# Shaping a nanobody against a phage head-tail adapter protein

The site on this phage head-tail adapter protein poses a problem of mixed chemistry. Acidic and basic side chains lie among small polar groups and a few hydrophobic ones, spread over strands, a short helix and a loop. A binder has to cover the nonpolar surface without stranding polar groups that would otherwise be in water.

Target sequence: MKYDAVIYLITETDGQDDIGNYKPIKMKRKVYANPFTVGRAEFSAAAQKGLKPEYSFQVNTIDYASEEKAEYLGQEYDVYRTQQSGDKTTVYLTKRVANGRN

Starting binder, a 120-residue nanobody (VHH): QVQLQESGGGLVQAGGSLRLSCAASGSTSNILVMGWYRQAPGKQRELLASINFKGRLMYADSVKDRFTISRDNAKNTVYLQINSLKPEDTAVYYCNSMVWINRYDVEHYWGQGTQVTVSS

Predicted complex (target, then binder):
């Protein structure tokens, strides 16, 4: 039985297509993670910044390279906050809640 | 395919400072993140600070207010400024690099370490 979640930590670098145009190259690497429930304090703090926390995941710190994006279940998220404790790092994920949306 | 060489360790009195250097060579364009670890005798190796290829930083809470990581991209070198040193900071300090070997996989490379000894 699978206990841990799988996420992909996403890195984008500059690259060129076949005709020399610059475009980001997206690299993804698989990381096993423990899903955590987003707490009420985190949800309130993020909402004040116009963010909606969707997920939080704990990974081993050695597996985290300060990536700014992650994929979970086929959907892409921004890492808006991290918290390191011991040899673990928790990443907090959001899909952006833009100011001025109706 | 990345080689790491630390330098800058030594003996220092409590309250003092050192600047550690880690020079990377080889396939350095594939470096995703470089970090500093330390290991005291009988203890596990612990992360102190890291800097990724975009310059994004991470610090262990225990050293956040005393240690500063930086990078010189032209020299492929990262530095760790370690201030207000305490006897508890005595350890071998290691440089680590996470390097992707393809679009999905990474490997870790370690330096040989540099000794920091803090006396009272």
């Amino acid at each position: 039985m699978k206990y841990d979640a799988v996420i992909y930590l996403i890195t984008e670098t500059d690259g060129q297509d076949d005709i020399g145009n610059y475009k980001p190259i997206k690299m993804k690497r698989k990381v096993y993670a423990n899903p955590f429930t987003v707490g009420r304090a985190e949800f309130s703090a993020a909402a004040q910044k116009g963010l909606k926390p969707e997920y939080s995941f704990q990974v081993n710190t050695i597996d985290y390279a300060s990536e700014e994006k992650a994929e979970y279940l086929g959907q892409e998220y921004d890492v808006y906050r991290t918290q390191q404790s011991g040899d673990k790092t928790t990443v907090y994920l959001t899909k952006r809640v833009a100011n001025g949306r109706n | 395919q990345v080689q790491l060489q630390e330098s800058g360790g030594g003996l220092v009195q409590a309250g003092g400072s050192l600047r550690l250097s880690c020079a990377a060579s080889g396939s350095t364009s594939n470096i995703l993140v470089m970090g500093w670890y330390r290991q005291a005798p009988g203890k596990q190796r612990e992360l102190l600070a890291s800097i990724n290829f975009k310059g994004r930083l991470m610090y262990a809470d225990s050293v956040k207010d005393r240690f500063t990581i930086s990078r010189d991209n032209a020299k492929n070198t990262v530095y760790l400024q370690i201030n207000s040193l305490k006897p508890e900071d005595t350890a071998v300090y290691y440089c680590n690099s996470m390097v992707w070997i393809n679009r999905y996989d990474v490997e870790h490379y370690w330096g040989q370490g540099t000794q920091v000894t803090v006396s009272s």

All structures and binding effects here are computed, and none is measured. Residues are numbered sequentially along each chain, without an antibody numbering scheme. Every substitution is made in the binder, and each trial is compared with the parent, the best design up to that point.

## Trial 1: M98W

The model says M98W greatly weakens the interface with the target. In the parent, CDR3 residue M98 lies against target R29, D63 and A65, where a strand meets the helix and loop. The variant has no reliable docking arrangement. A rigid indole may be too bulky for a space that flexible methionine can adapt to. The parent stays.

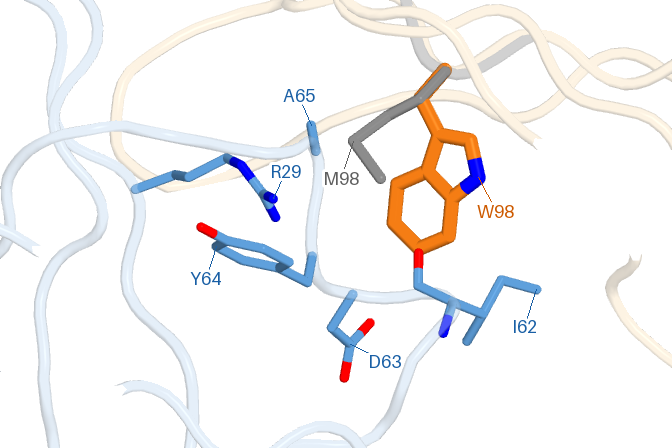
M98W is overlaid on the parent's pose near target R29, D63 and A65, with the old side chain gray, the new one orange and target residues blue. The close-ups each come from a single predicted structure, whose polar contacts are dashed; a bond that most other predictions lack is treated as absent in the text.

## Trial 2: H108R

With H108R, predicted affinity increases. CDR3 residue H108 rests on target I62. Arginine keeps that contact, hydrogen-bonds to the I62 backbone and forms a salt bridge with target D63, which plausibly outweighs its closeness to the positive target R29. Binder W100 also gains target K28, while binder M98 loses D63. H108R is carried forward.

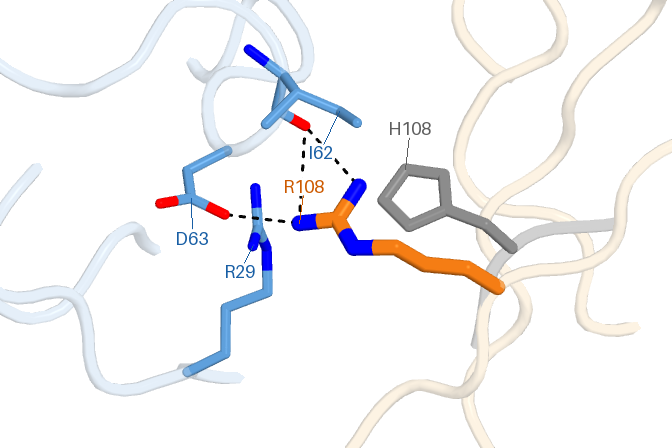
H108R is shown with target R29, I62 and D63.

## Trial 3: M98D, R103F

Should the binder carry M98D and R103F, its affinity is expected to fall sharply. In the parent's CDR3, M98 contacts target R29, while R103 lies on target I25 and shares a main-chain hydrogen bond with target K28. The variant cannot be placed with confidence. Aspartate could pay a cost for burial near target D63, but either substitution may be responsible. Neither is kept.

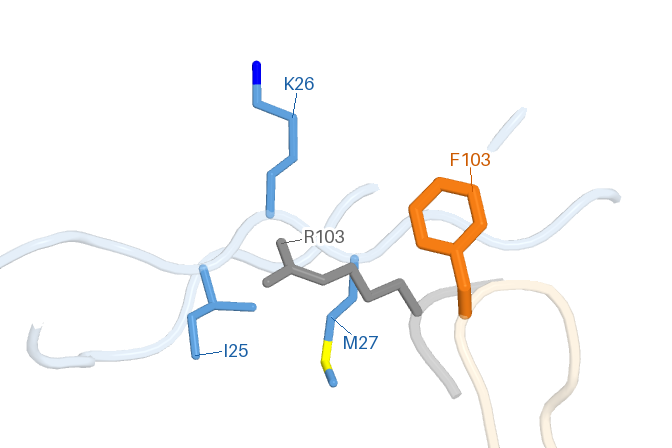
R103F is overlaid on the parent's pose beside target I25, K26 and M27.

## Trial 4: F53E, R108Q

The model finds a much weaker interface with F53E and R108Q. The parent's F53, in CDR2, covers target T11 and T13, and its R108 pairs with target D63. No dependable pose emerges for the variant. Glutamate would bring negative charge near target E12, and glutamine cannot form a salt bridge, but these possible costs are not separated. The parent stays.

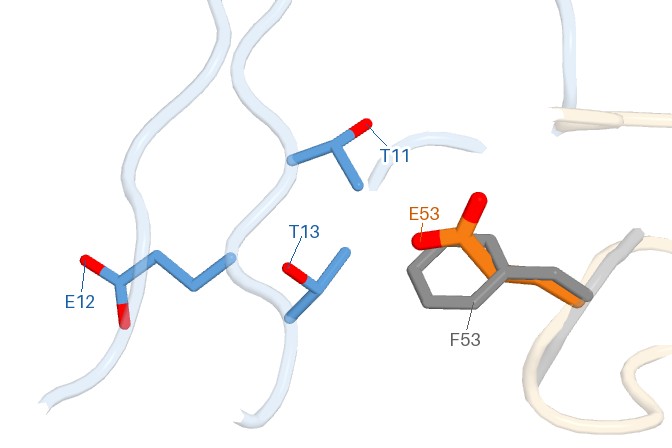
F53E is overlaid on the parent's pose beside target T11, E12 and T13.

## Trial 5: V33F, F53S, R108H

In the event of V33F, F53S and R108H, predicted affinity increases. In CDR1, F33 sits on target A65 as valine did. S53 only grazes target T11, giving up the ring's packing. The restored H108 retains the contact and backbone hydrogen bond with target I62, shedding both the D63 salt bridge and the like-charge approach to R29.

Elsewhere, binder L47 gains a backbone hydrogen bond to target Q84, and binder K54 loses its salt bridge with target E68. No single substitution can take the credit, but those salt bridges appear dispensable. All three are carried forward.

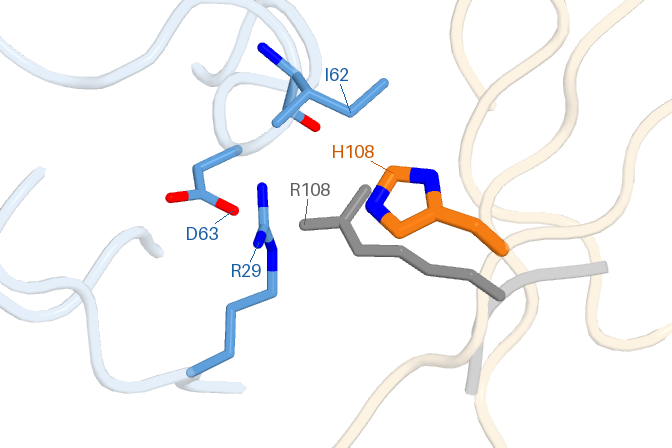
R108H is shown with target R29, I62 and D63.

## Trial 6: M98F, W100R

A binder carrying M98F and W100R is predicted to lose much of its affinity. The parent's CDR3 sets M98 against target D63 and A65, and W100 against target M27 and R29. The variant finds no trustworthy pose. A ring at 98 may crowd the interface, while arginine at 100 would put positive charge near R29. Both are dropped.

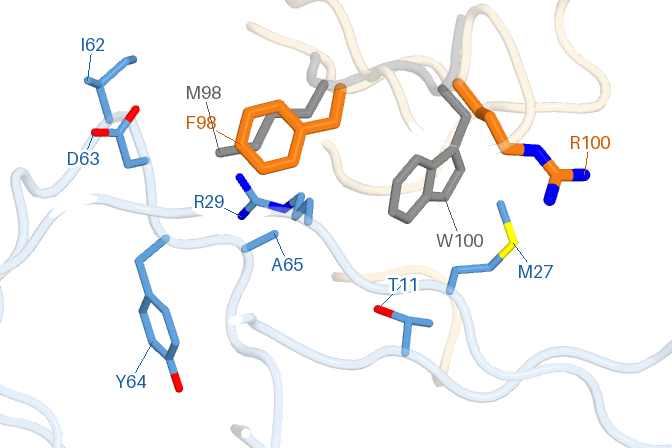
M98F and W100R are overlaid on the parent's pose near target M27, R29, D63 and A65.

## Trial 7: R56K, M58H

The model says R56K and M58H together strengthen the interface. In CDR2, R56 contacts target S66 and forms a salt bridge with target E68, whereas K56 keeps only S66. M58 merely brushes target S66 and Q84, but H58 lies against Q84 and hydrogen-bonds to it. Imidazole is a natural partner for an amide and may explain the gain, although it is not tested alone. Both substitutions enter the parent.

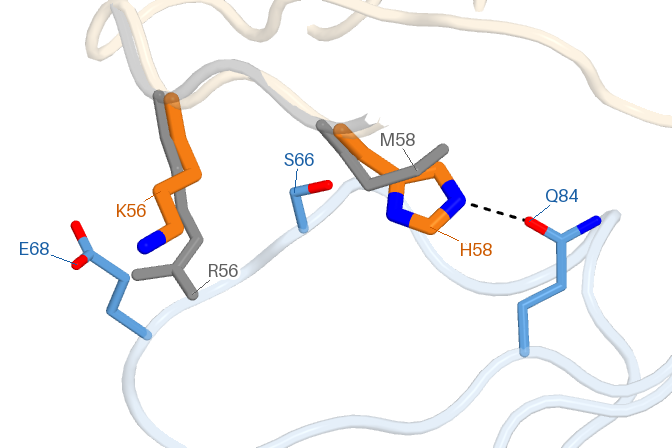
R56K and M58H are shown with target S66, E68 and Q84.

## Trial 8: M98Y

With M98Y, computed affinity decreases steeply. The parent's methionine fits against target D63 and A65, and tyrosine leaves the complex without a credible pose. Like tryptophan, it is disruptive on its own, which suggests that this space has little room for an aromatic ring. M98 stays.

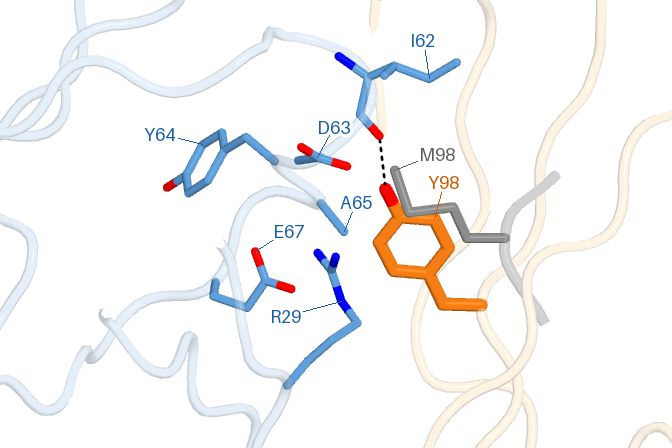
M98Y is overlaid on the parent's pose near target R29, D63 and A65.

## Trial 9: F33L, N96Y, Y104R

Should the binder carry F33L, N96Y and Y104R, its predicted affinity holds about steady. L33 takes over the contact with target A65. In CDR3, N96 hardly reaches target I62, while Y96 rests on it and hydrogen-bonds to its backbone. Position 104 only skims target K28, R29 and K30 with either side chain. The added contacts bring no clear net benefit, and the parent stays.

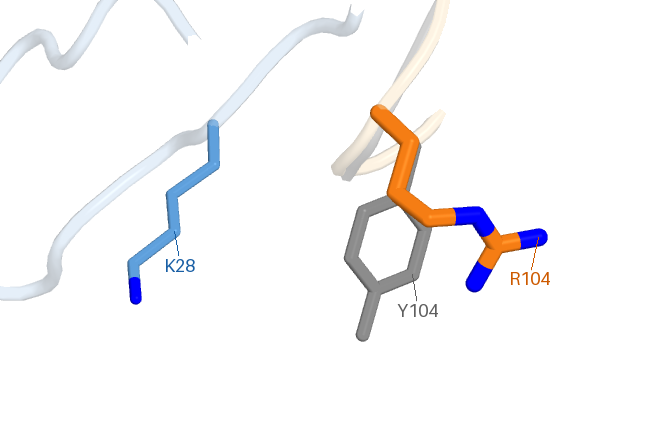
Y104R is shown with target K28.

## Trial 10: N96V

The model says N96V leaves the interface about as strong as before. Asparagine's faint touch on target I62 gives way to a valine with no consistent target contact, and binder M98 picks up target Y64. Position 96 seems to contribute little. The substitution is not kept.

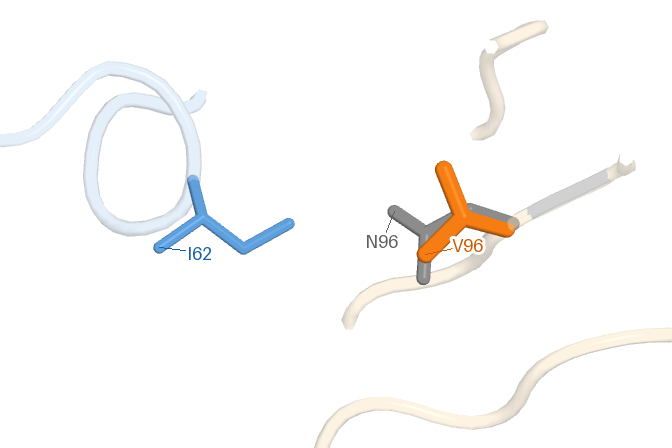
N96V is shown with target I62.

## Trial 11: F33N, K54R

In the event of F33N and K54R, affinity is expected to stay roughly put. N33 still contacts target A65. In CDR2, R54 preserves lysine's contact with target T11 and its hydrogen bond to the target E12 backbone, and adds a salt bridge with target E68. Binder Y37 and R103 lose their packing on target I62 and M27, respectively. The extra ion pair accompanies no clear gain, and the parent stays.

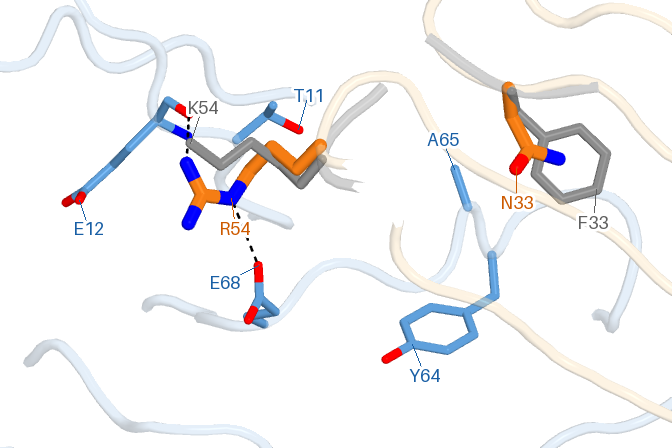
K54R and F33N are shown with target T11, E12, A65 and E68.

## Trial 12: L32V, F33V

If the binder carries L32V and F33V, its modelled affinity falls a long way. CDR1 residue L32 spans target T11, R29 and A65, but the shorter valine scarcely reaches A65. V33 keeps its own A65 contact. Since position 33 has accepted varied side chains, lost reach at 32 is the likelier cause, though it is not isolated. Both are dropped.

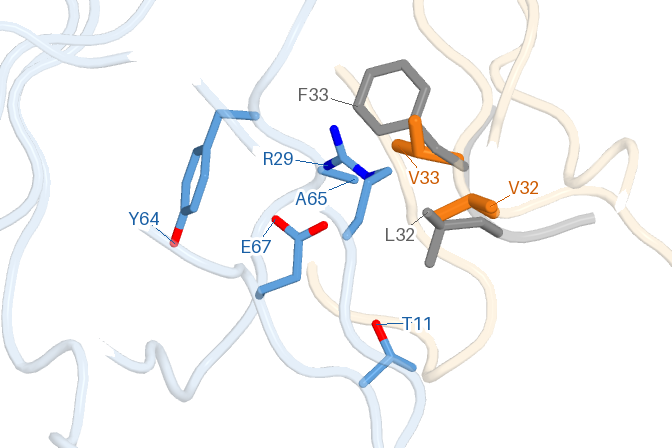
L32V and F33V are shown with target T11, R29 and A65.

## Trial 13: V106W

The model gives a far weaker interface for V106W. Both valine and tryptophan at this CDR3 position lie against target R29, so the contacts do not explain the loss. The larger ring may strain the loop. V106 stays.

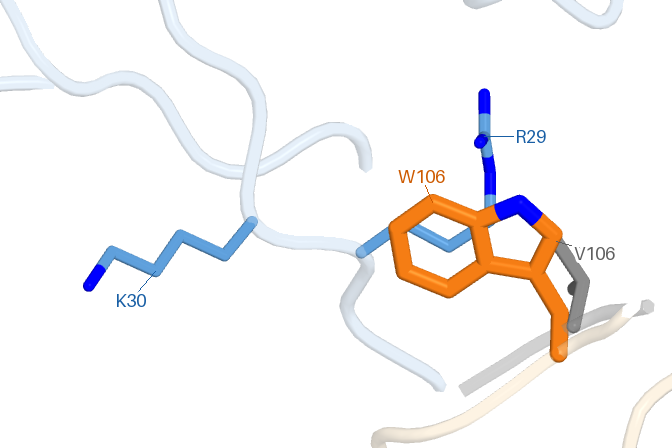
V106W is shown with target R29 and K30.

## Trial 14: W100F

With W100F, computed affinity increases. Tryptophan lies on target M27 and R29, whereas phenylalanine leaves R29 and settles against target T13, G15, I25 and M27. The smaller, wholly nonpolar ring seems to fit this surface across the strands better.

Neighboring loops gain too. In CDR1, S29 contacts target Q16 and N30 hydrogen-bonds to its backbone. In CDR2, S53 hydrogen-bonds to target T13, although K54 loses its packing on target T11. W100F is carried forward.

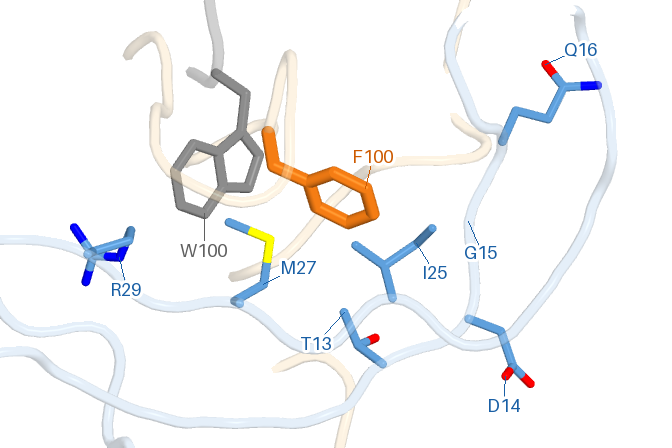
W100F is shown with target T13, G15, Q16, I25, M27 and R29.

## Trial 15: H58F, R103Q, Y104W

Should the binder carry H58F, R103Q and Y104W, its affinity is predicted to fall. F58 still touches target Q84 but cannot make histidine's hydrogen bond. Q103 preserves arginine's contacts with target M27 and the backbone of K26 and K28, and position 104 remains peripheral. Binder S29 and N30 also lose target Q16, and binder S53 loses its bond to target T13. These polar losses could explain the decline, but cannot be assigned to one substitution. The parent stays.

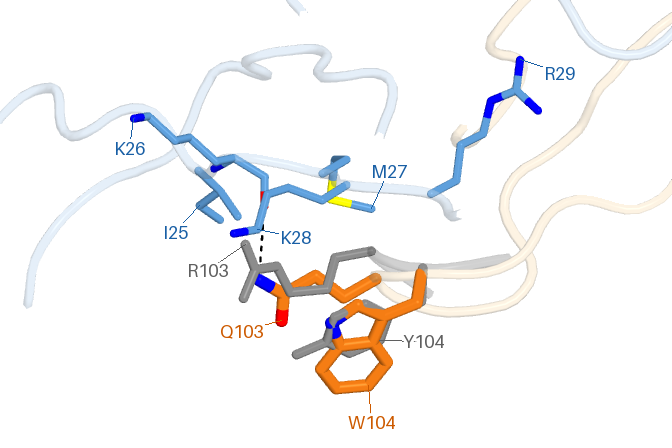
R103Q and Y104W are shown with target K26, M27, K28 and R29.

## Trial 16: N102S, V106P

The model says N102S and V106P weaken the interface severely. CDR3 position 102 is marginal either way, brushing target M27 before and target R29 after. P106 largely gives up valine's contact with R29. Binder S29 and N30 lose target Q16, and binder L32 loses target A65. Proline's constrained backbone may reshape CDR3 and disturb its neighbors, though the serine could contribute. Neither is kept.

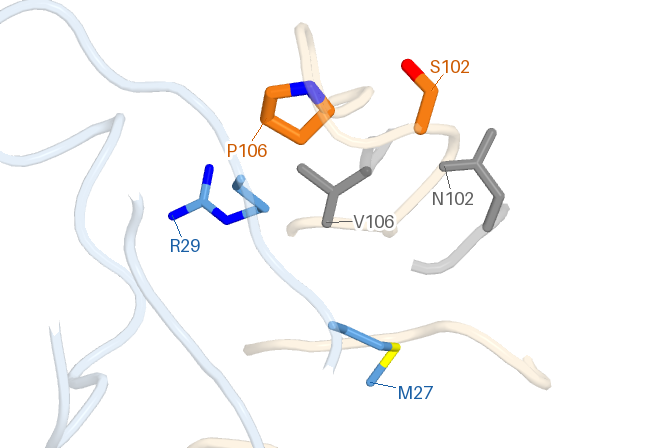
V106P and N102S are shown with target M27 and R29.

## Trial 17: S50N, K54L

In the event of S50N and K54L, expected affinity decreases greatly. In CDR2, S50 is only just in contact with target S66, and N50 forms a hydrogen bond to it. L54, with no side-chain donor, loses lysine's bond to the target E12 backbone. Binder L47 also loses its bond to target Q84, and binder F100 its contact with target G15. Either substitution could underlie these losses, and both are dropped.

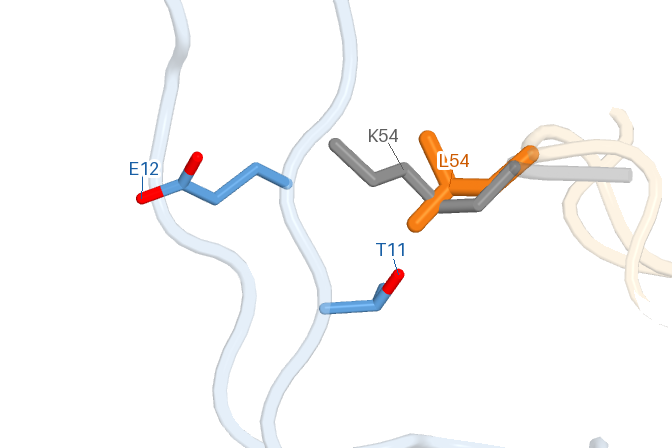
K54L is shown with target T11 and E12.

## Trial 18: N52I

Should the binder carry N52I, its predicted affinity falls markedly. CDR2 residue N52 sits against target S66 and hydrogen-bonds to the backbone of target A65 and S66. Isoleucine makes only glancing contact with them, and binder H58 loses its packing on target Q84. This loop's backbone appears to need a polar partner, which a branched hydrocarbon cannot supply. N52 stays.

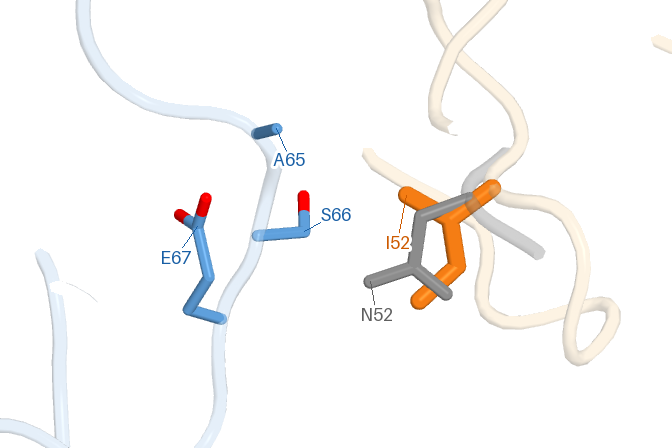
N52I is shown with target A65, S66 and E67.

## The resulting design

The best design comes from trial 14 and differs from the start by V33F, F53S, R56K, M58H and W100F. It is predicted to bind far better than the start, with a confidently modelled interface.

Final sequence: QVQLQESGGGLVQAGGSLRLSCAASGSTSNILFMGWYRQAPGKQRELLASINSKGKLHYADSVKDRFTISRDNAKNTVYLQINSLKPEDTAVYYCNSMVFINRYDVEHYWGQGTQVTVSS

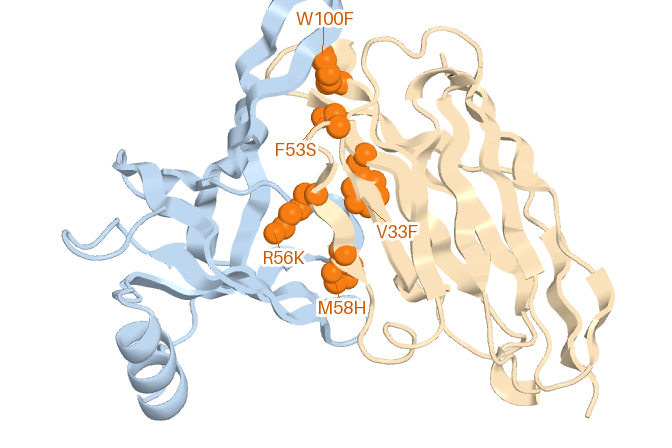
The final complex shows the target in pale blue, the binder in pale orange and the side chains that differ from the start as orange spheres.

## What this target wants from a binder

The predictions favor nonpolar side chains of well-matched size. The clearest cases are flexible methionine at binder position 98 against target A65, phenylalanine at 100 across target T13, G15, I25 and M27, and compact valine at 106 against target R29. Leucine at 32 also appears useful, reaching target T13 and A65.

Around these, the predictions favor hydrogen bonds, often to the target's backbone. Binder N52, bonded to target A65 and S66, has the most direct support. The final model also pairs binder K54 with target E12, binder R103 with target K26 and K28, binder H108 with target I62, and binder H58 with target Q84. Positions 33 and 96 appear more tolerant, and added salt bridges do not reliably help.

The predictions argue against aromatic rings at 98, tryptophan at 106 and isoleucine at 52. With less certainty, because they come paired with other substitutions, they also disfavor valine at 32, glutamate at 53, leucine at 54, aspartate at 98, arginine at 100 and proline at 106.